# Fitting a minibinder to a pentacotripeptide-repeat surface

This site asks a binder to cover a largely nonpolar stretch of helix while accommodating the charges and polar groups around it. Aromatic and aliphatic side chains lie among aspartates, small hydroxyl-bearing residues and a loop carrying an arginine. The target is the pentacotripeptide-repeat region of a PRORP domain-containing protein from Selaginella moellendorffii.

Target sequence: MEILRSQLRDLGRPDAQTLVAALKACGSVGALKDGKAIHGELCRFGWETSTPALVTCLVSFYAGCGGSGMADAQLVFDSGTRPGLITWNALVAGYGCQGEAVRGLEMFWLMVEQGVVPDGATFVSLLAACNHAGLVDECDRLWSVMVFRFGIRPSMNHYQCVTNALNRASKAMQ

Starting minibinder: MVSRARSMGKKEAKEYVKRELEKHIKKAKRFSRRIKRLFAEHGDNVSDEEHEKLFKELMALLKYFKEIEEAAKV

Predicted starting complex, target first:
């Protein structure tokens, strides 16, 4: 991060690929402040942040950070046109990780309404969020939707996601 | 479960919930081992019939845990 900031100062106007790489690095360590600064630099240098590639990158960063970053994730998501599966999954996962399982479900149904076909990763995020929130009936409905509506065969990952969340909740009650 | 916990003294209810939680943890562990074994043996070829059985057992575990959670609030 400090090396990249030094490079930005020395080179003047960085290319978008350099800023995207820096943003991904910030996301990996949860550096919300630094990633916000990179987002500002993208705007200041005239890069159109509503393009699909930048929307995906920014949403993934903000949603991955969570906390106050979720509001920015939503704003960036709303600024884009026709977000793809990866962008939708990032937003859904972000809300799930924040304990906002109901909001994650709302975004999931909007995703489906807009014709974006969910995948196995979509349902891992939703099942984990709903189980953690204690929404047992929603887990039942989501599993049925996954299998019968979208034809996604359950993987070990889907089962482990739910059992891992259950084991953590059980240990917390001990 | 909740109604049974309410019919007890405070200390007795806490012990009842503790015993039910221990039973649940054991059941969840057996389920996890079964999942690992089935996917190790069959990979992606686990039958639809077996998936239905696994799902029913998973939902029973979730429901049982939810009942324990509610009983603990008593």
């Amino acid at each position: 991060m400090e090396i990249l900031r030094s490079q930005l100062r020395d080179l003047g106007r960085p290319d978008a690929q350099t800023l995207v790489a820096a943003l991904k690095a910030c996301g990996s360590v949860g550096a919300l402040k630094d990633g916000k600064a990179i987002h500002g630099e993208l705007c200041r240098f005239g890069w159109e942040t509503s393009t699909p590639a930048l929307v995906t990158c920014l949403v993934s960063f903000y949603a991955g950070c969570g906390g106050s970053g979720m509001a920015d994730a939503q704003l960036v998501f709303d600024s884009g046109t026709r977000p793809g599966l990866i962008t939708w999954n990032a937003l859904v996962a972000g809300y799930g990780c924040q304990g906002e399982a109901v909001r994650g479900l709302e975004m999931f149904w909007l995703m489906v309404e807009q014709g974006v076909v969910p995948d196995g990763a979509t349902f891992v995020s939703l099942l984990a969020a709903c189980n953690h929130a204690g929404l047992v009936d929603e887990c039942d409905r989501l599993w049925s939707v996954m299998v019968f509506r979208f034809g996604i065969r359950p993987s070990m990952n889907h089962y482990q996601c739910v059992t891992n969340a259950l084991n953590r909740a059980s240990k917390a009650m001990q | 479960m909740v109604s049974r916990a309410r019919s007890m003294g405070k200390k007795e209810a806490k012990e009842y919930v503790k015993r039910e939680l221990e039973k649940h943890i054991k059941k969840a562990k057996r389920f996890s081992r079964r999942i690992k074994r089935l996917f190790a043996e069959h990979g992606d070829n686990v039958s639809d019939e077996e998936h239905e059985k696994l799902f029913k057992e998973l939902m029973a575990l979730l429901k049982y845990f939810k009942e324990i959670e509610e009983a603990a609030k008593v």

All structures and changes in binding described here are computed predictions, not measurements.

The binder has 74 residues, so every residue numbered higher belongs to the target. It meets the target mainly through its helices 2 and 3. Each candidate is made from, and compared with, the parent sequence, meaning the best design so far.

## 1. His24 to Phe and Ala72 to Met

Changing His24 to Phe and Ala72 to Met leaves the candidate level with the parent sequence by the score. On helix 2, Phe24 keeps the contact with target Leu166 and trades a hydrogen bond to Ser170 for packing. On helix 3, Met72 settles against target Met173, which alanine only grazes. Binder Leu62 meanwhile loses Val136 and Val162, so gains and losses may cancel. Neither substitution is carried forward.

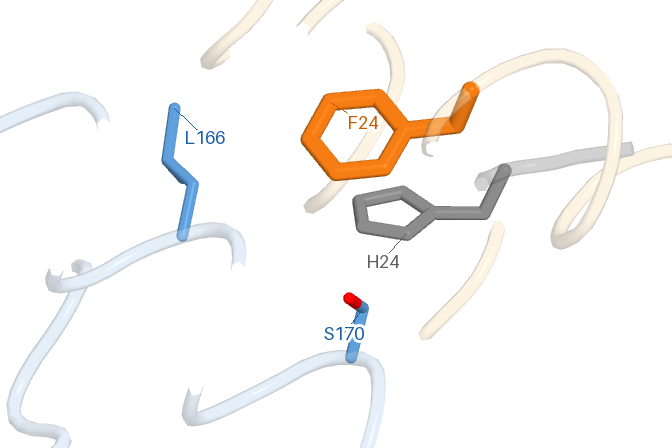
His24 to Phe beside target Leu166 and Ser170, with the old side chain gray, the new one orange and target residues blue. Each close-up shows one of several predicted models, with close polar atoms joined by dashes; the discussion ignores those that don't recur across predictions.

## 2. Leu21 to Tyr and Phe65 to Trp

With Leu21 to Tyr and Phe65 to Trp, the candidate is inferior by the score. Tyr21 on helix 2 keeps target Ser170 and Met173 but loses Gln174. Trp65 on helix 3 reaches Val136 while giving up Ser170 and Met173. The larger side chains may fit poorly against this end of the target, though their effects cannot be separated. Both are dropped.

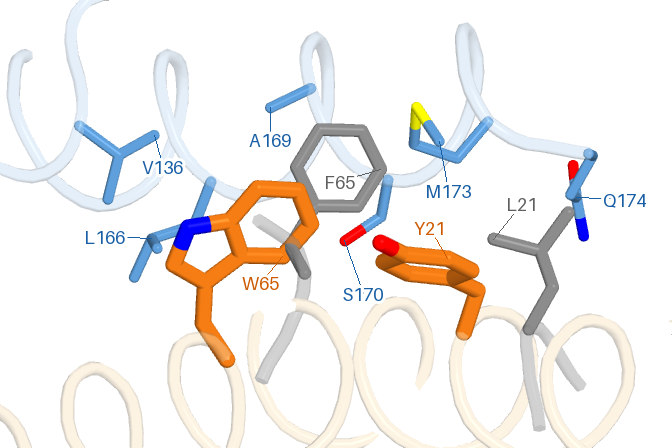
Phe65 to Trp and Leu21 to Tyr, with target Val136, Leu166, Ala169, Ser170, Met173 and Gln174.

## 3. Ala28 to Asp

Ala28 to Asp makes no appreciable difference by the score. The alanine, on helix 2, has no lasting contact with the target, and aspartate only brushes Thr163. The carboxylate appears to find neither a partner nor a serious conflict, and the parent sequence stays.

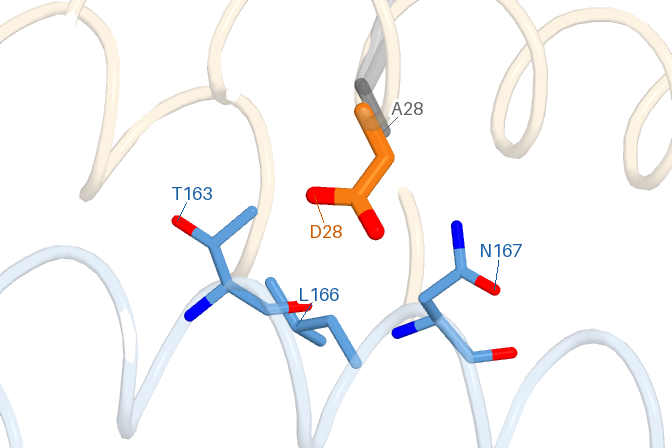
Ala28 to Asp near target Thr163, Leu166 and Asn167.

## 4. Met59 to Arg

The candidate carrying Met59 to Arg is comparable to the parent sequence by the score. Methionine on helix 3 rests against target Asp140, and arginine preserves that contact while adding a salt bridge. The attraction may only repay the cost of taking water away from the charges. Met59 is retained.

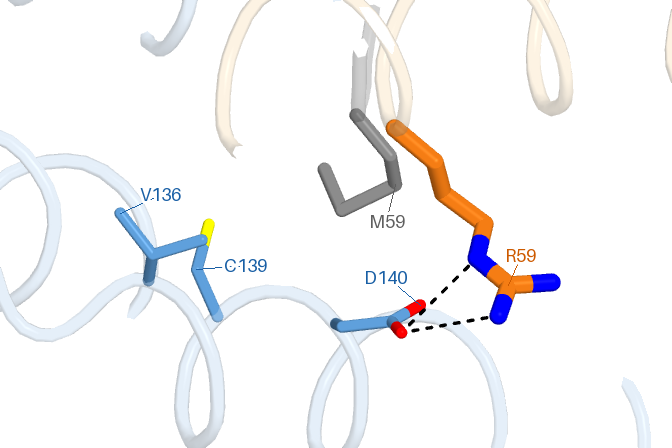
Met59 to Arg with target Val136, Cys139 and Asp140.

## 5. Leu21 to Lys and Ile35 to Val

Pairing Leu21 to Lys with Ile35 to Val proves inferior by the score. Lys21 holds on to target Met173 but loses Ser170 and Gln174, and binder Phe65 also parts from Ser170. Farther along helix 2, Val35 keeps target Tyr159 and adds Met156. A flexible, charged lysine may be a poor stand-in for leucine, but the smaller valine could also contribute. Neither is kept.

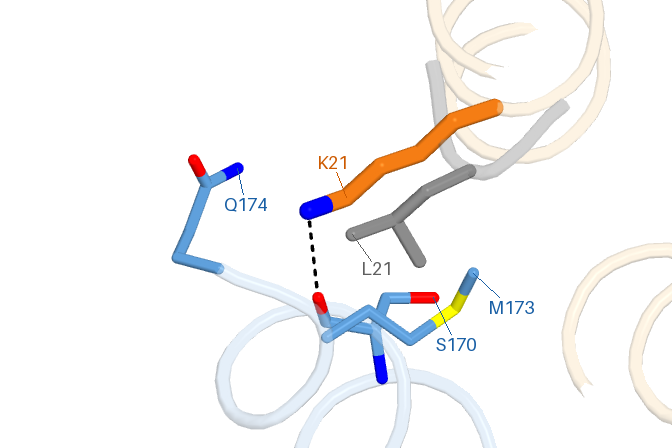
Leu21 to Lys beside target Ser170, Met173 and Gln174.

## 6. Phe65 to Tyr

Phe65 to Tyr, made alone, is inferior by the score. The ring still meets target Leu166, Ala169 and Met173, but exchanges Ser170 for Val136, while binder Leu62 loses Val162. A new salt bridge from binder Lys66 to Asp140 does not compensate. The added hydroxyl plausibly shifts the ring or is costly to bury in this mostly nonpolar patch. Phe65 stays.

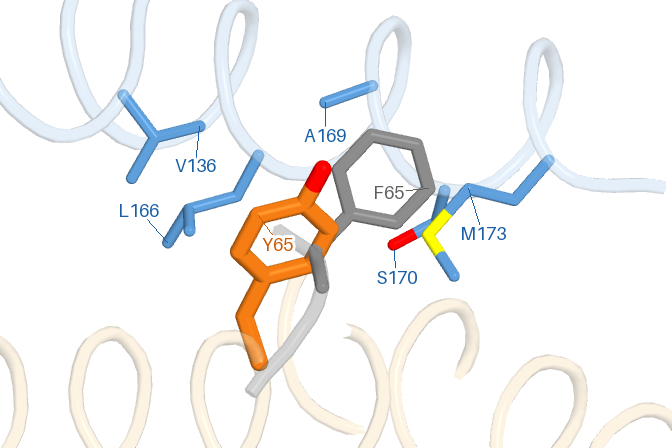
Phe65 to Tyr among target Val136, Leu166, Ala169, Ser170 and Met173.

## 7. Leu21 to Phe and Phe55 to Trp

Together, Leu21 to Phe and Phe55 to Trp are on a par with the parent sequence by the score. On helix 3, Trp55 keeps target Trp143, spreads onto Cys139 and Asp140, and hydrogen bonds to Asp140. Phe21 retains only Met173, and binder His24 loses Leu166. A gain at one position could be masking a loss at the other, or both could be neutral. The pair is set aside.

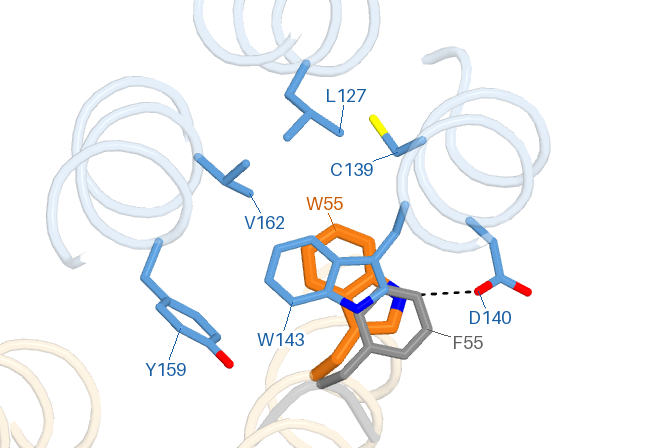
Phe55 to Trp with target residues including Cys139, Asp140 and Trp143.

## 8. His24 to Phe and His51 to Arg

Combining His24 to Phe with His51 to Arg gives a candidate that is superior by the score. Phe24 again lies against target Leu166 and Ser170. On helix 3, Arg51 replaces histidine's packing against Arg153 and Pro154 with a hydrogen bond to the Pro154 backbone, although it brings positive charge close to Arg153. Elsewhere, binder Lys36 meets Gln160, and binder Asp44 gains a backbone hydrogen bond to Arg153.

The level result with Phe24 in candidate 1 hints at a role for position 51, but neither substitution is tested alone, and these mixed contacts do not clearly explain the gain. Both enter the parent sequence.

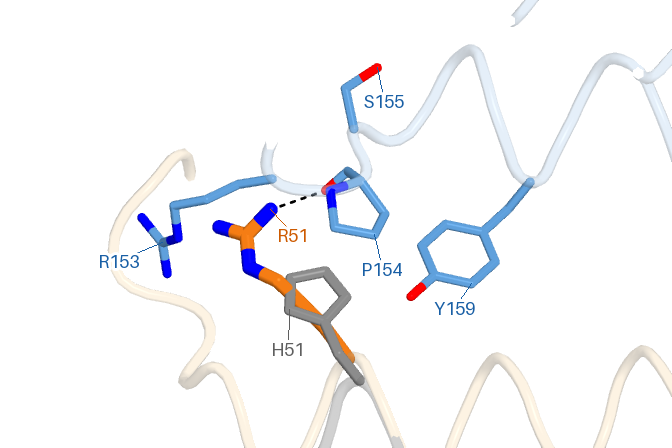
His51 to Arg beside target Arg153, Pro154, Ser155 and Tyr159.

## 9. Arg51 to Glu

Arg51 to Glu is superior to the new parent sequence by the score. Where arginine sets a like charge beside target Arg153, glutamate lies against that residue and forms a salt bridge. Nonpolar contacts also appear, with binder Phe31 meeting Tyr159, Phe55 meeting Phe148 and Leu58 meeting Trp143. Relief of the repulsion probably helps, perhaps by letting both helices seat more closely. Glu51 is carried forward.

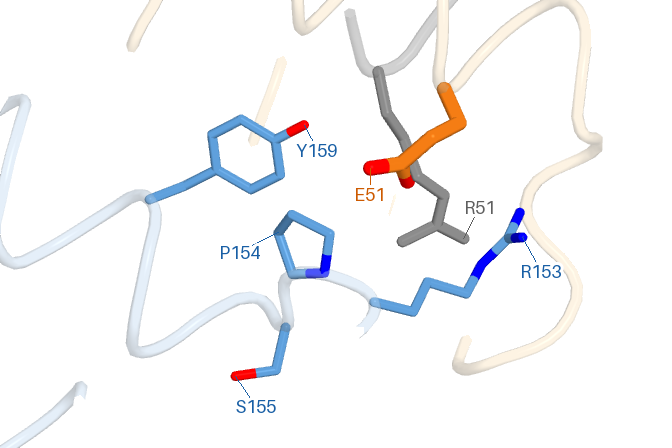
Arg51 to Glu with target Arg153, Pro154, Ser155 and Tyr159.

## 10. Asp48 to Glu

By the score, Asp48 to Glu is about even with the parent sequence. Aspartate near the start of helix 3 forms a salt bridge with target Arg153, whereas the longer glutamate finds no consistent partner. That bridge seems dispensable here, possibly because binder Glu51 already pairs with the same arginine. Asp48 remains.

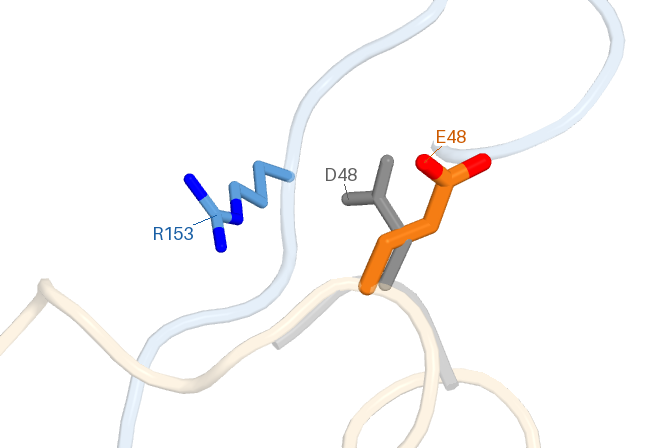
Asp48 to Glu near target Arg153.

## 11. Leu21 to Gln and Glu51 to Asp

The candidate with Leu21 to Gln and Glu51 to Asp is far inferior by the score. Asp51 preserves both the packing and the salt bridge with target Arg153. Gln21 keeps only Met173, while binder Leu62 and Phe65 come away from Leu166, and Phe65 from Ser170 as well.

The shorter acid may pull helix 3 out of position, or the polar glutamine may loosen the packing around it. The pairing leaves the cause open, and both substitutions are discarded.

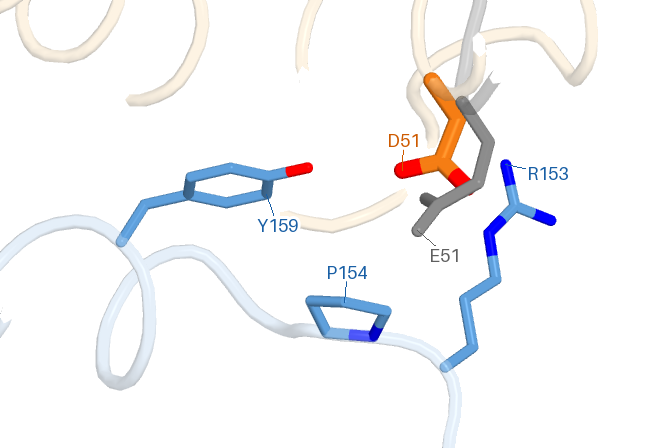
Glu51 to Asp beside target Arg153, Pro154 and Tyr159.

## 12. Phe39 to Leu

Phe39 to Leu comes out superior by the score. Phenylalanine on helix 2 touches target Ser155, Met156 and Tyr159, while leucine touches only Met156. Around it, however, binder Ile35 gains Gln160, Leu38 gains Met156, and Asp44 hydrogen bonds to Ser155.

The smaller side chain may allow the helix and the following loop to settle against the target. The gain comes despite the loss of the salt bridge between Glu51 and Arg153. Leu39 joins the parent sequence.

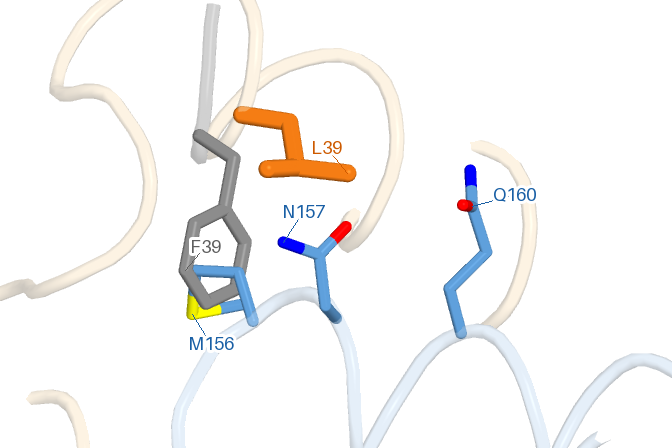
Phe39 to Leu, with the old binder laid onto the new pose, near target Met156, Asn157 and Gln160.

## 13. Phe31 to His

Changing Phe31 to His is inferior by the score. Phenylalanine on helix 2 spans target Tyr159 and Thr163, but the smaller, more polar histidine reaches only Thr163. Binder Asp44 also loses its hydrogen bonds to Ser155 and the backbone of Met156 and Asn157. This suggests that the phenyl ring supports a pose on which the loop depends. Phe31 is kept.

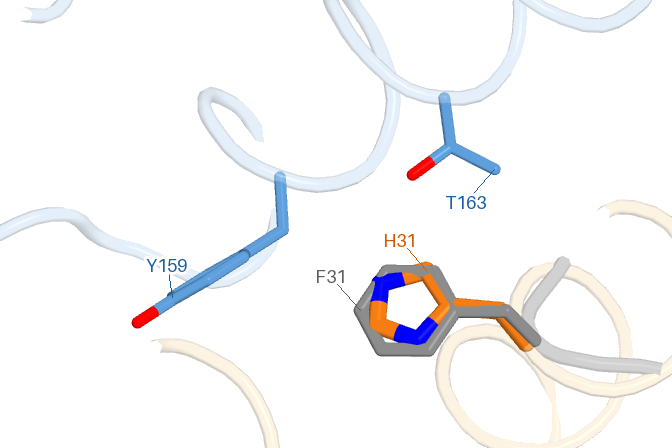
Phe31 to His with target Tyr159 and Thr163.

## 14. Phe31 to Asn

Phe31 to Asn is far inferior to the parent sequence by the score. Asparagine hydrogen bonds to target Thr163 but gives up packing against both it and Tyr159. The same Asp44 hydrogen bonds disappear, and the return of the Glu51 salt bridge does not rescue the candidate. The order of phenylalanine, histidine and asparagine is consistent with a need for broad nonpolar surface here. The substitution is dropped.

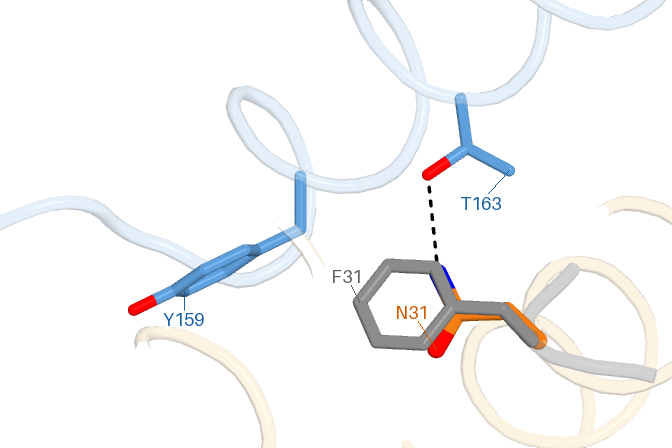
Phe31 to Asn beside target Tyr159 and Thr163.

## 15. Leu54 to Ser

Leu54 to Ser leaves the design essentially unchanged by the score. Serine on helix 3 still touches target Tyr159 but no longer reaches Met156, and binder Met59 moves from Trp143 to Phe148. Binder Leu38 and Leu39 also cover Met156, which may explain the tolerance. The parent sequence stands.

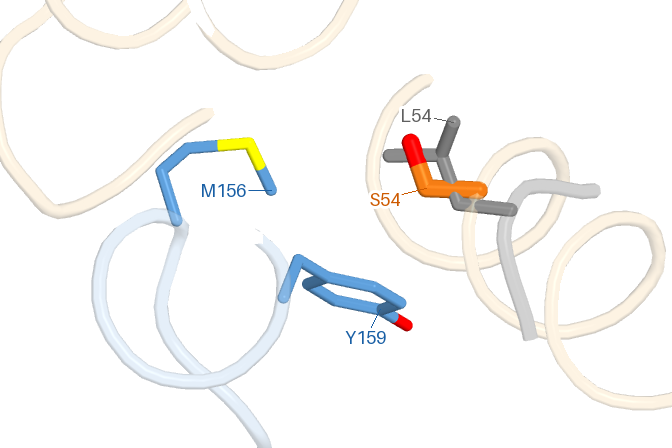
Leu54 to Ser with target Met156 and Tyr159.

## 16. Ala28 to Ile

With Ala28 to Ile, the candidate roughly matches the parent sequence by the score. Alanine now skims target Thr163 and Asn167, and isoleucine packs against both and against Leu166. Binder Asn45 loses its hydrogen bond to Arg153, which may offset the added packing, although the level result with aspartate suggests a simply permissive position. Ala28 stays.

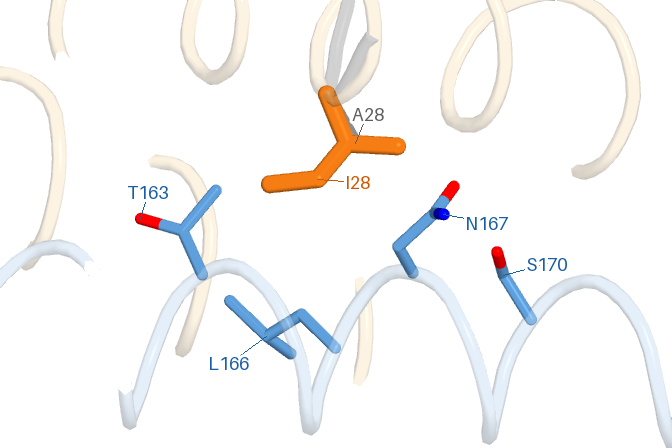
Ala28 to Ile among target Thr163, Leu166, Asn167 and Ser170.

## The resulting design

The best design is candidate 12, which differs from the start by His24 to Phe, Phe39 to Leu and His51 to Glu. It is far superior to the starting design by the score, and its interface is predicted with confidence.

Final sequence: MVSRARSMGKKEAKEYVKRELEKFIKKAKRFSRRIKRLLAEHGDNVSDEEEEKLFKELMALLKYFKEIEEAAKV

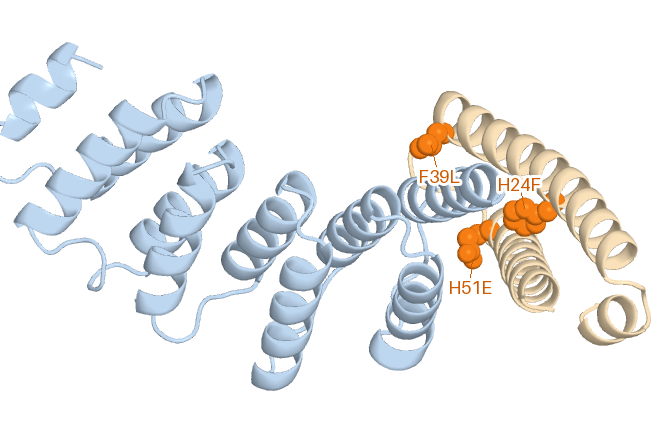
The whole final complex, with the target pale blue, the binder pale orange and the side chains that differ from the start as orange spheres.

## What this target wants from a binder

The predictions favor phenylalanine at binder position 31, against target Tyr159 and Thr163, and at position 65, against Leu166, Ala169, Ser170 and Met173. More polar replacements are best avoided at both, even when they offer a hydrogen bond. Every candidate that loses the contact between position 65 and Ser170 is inferior by the score.

Binder Leu21, Phe24 and Ile25 extend the nonpolar face around target Ser170, while Phe55 and Leu58 cover Trp143. Leucine is the prudent choice at 21, although its replacements are only tested alongside other substitutions. Phe24 likewise has no isolated evidence of benefit.

Near the target's loop, the predictions prefer leucine to phenylalanine at binder position 39, in a pose where Asp44 hydrogen bonds along Ser155 to Asn157. At position 51, facing Arg153, they prefer glutamate to arginine, and the shorter aspartate remains suspect. Positions 28, 48, 54 and 59 tolerate the substitutions tried without benefiting. Overall, the predictions favor preserving the nonpolar packing and avoiding positive charge beside Arg153, and they give little reward for an extra salt bridge alone.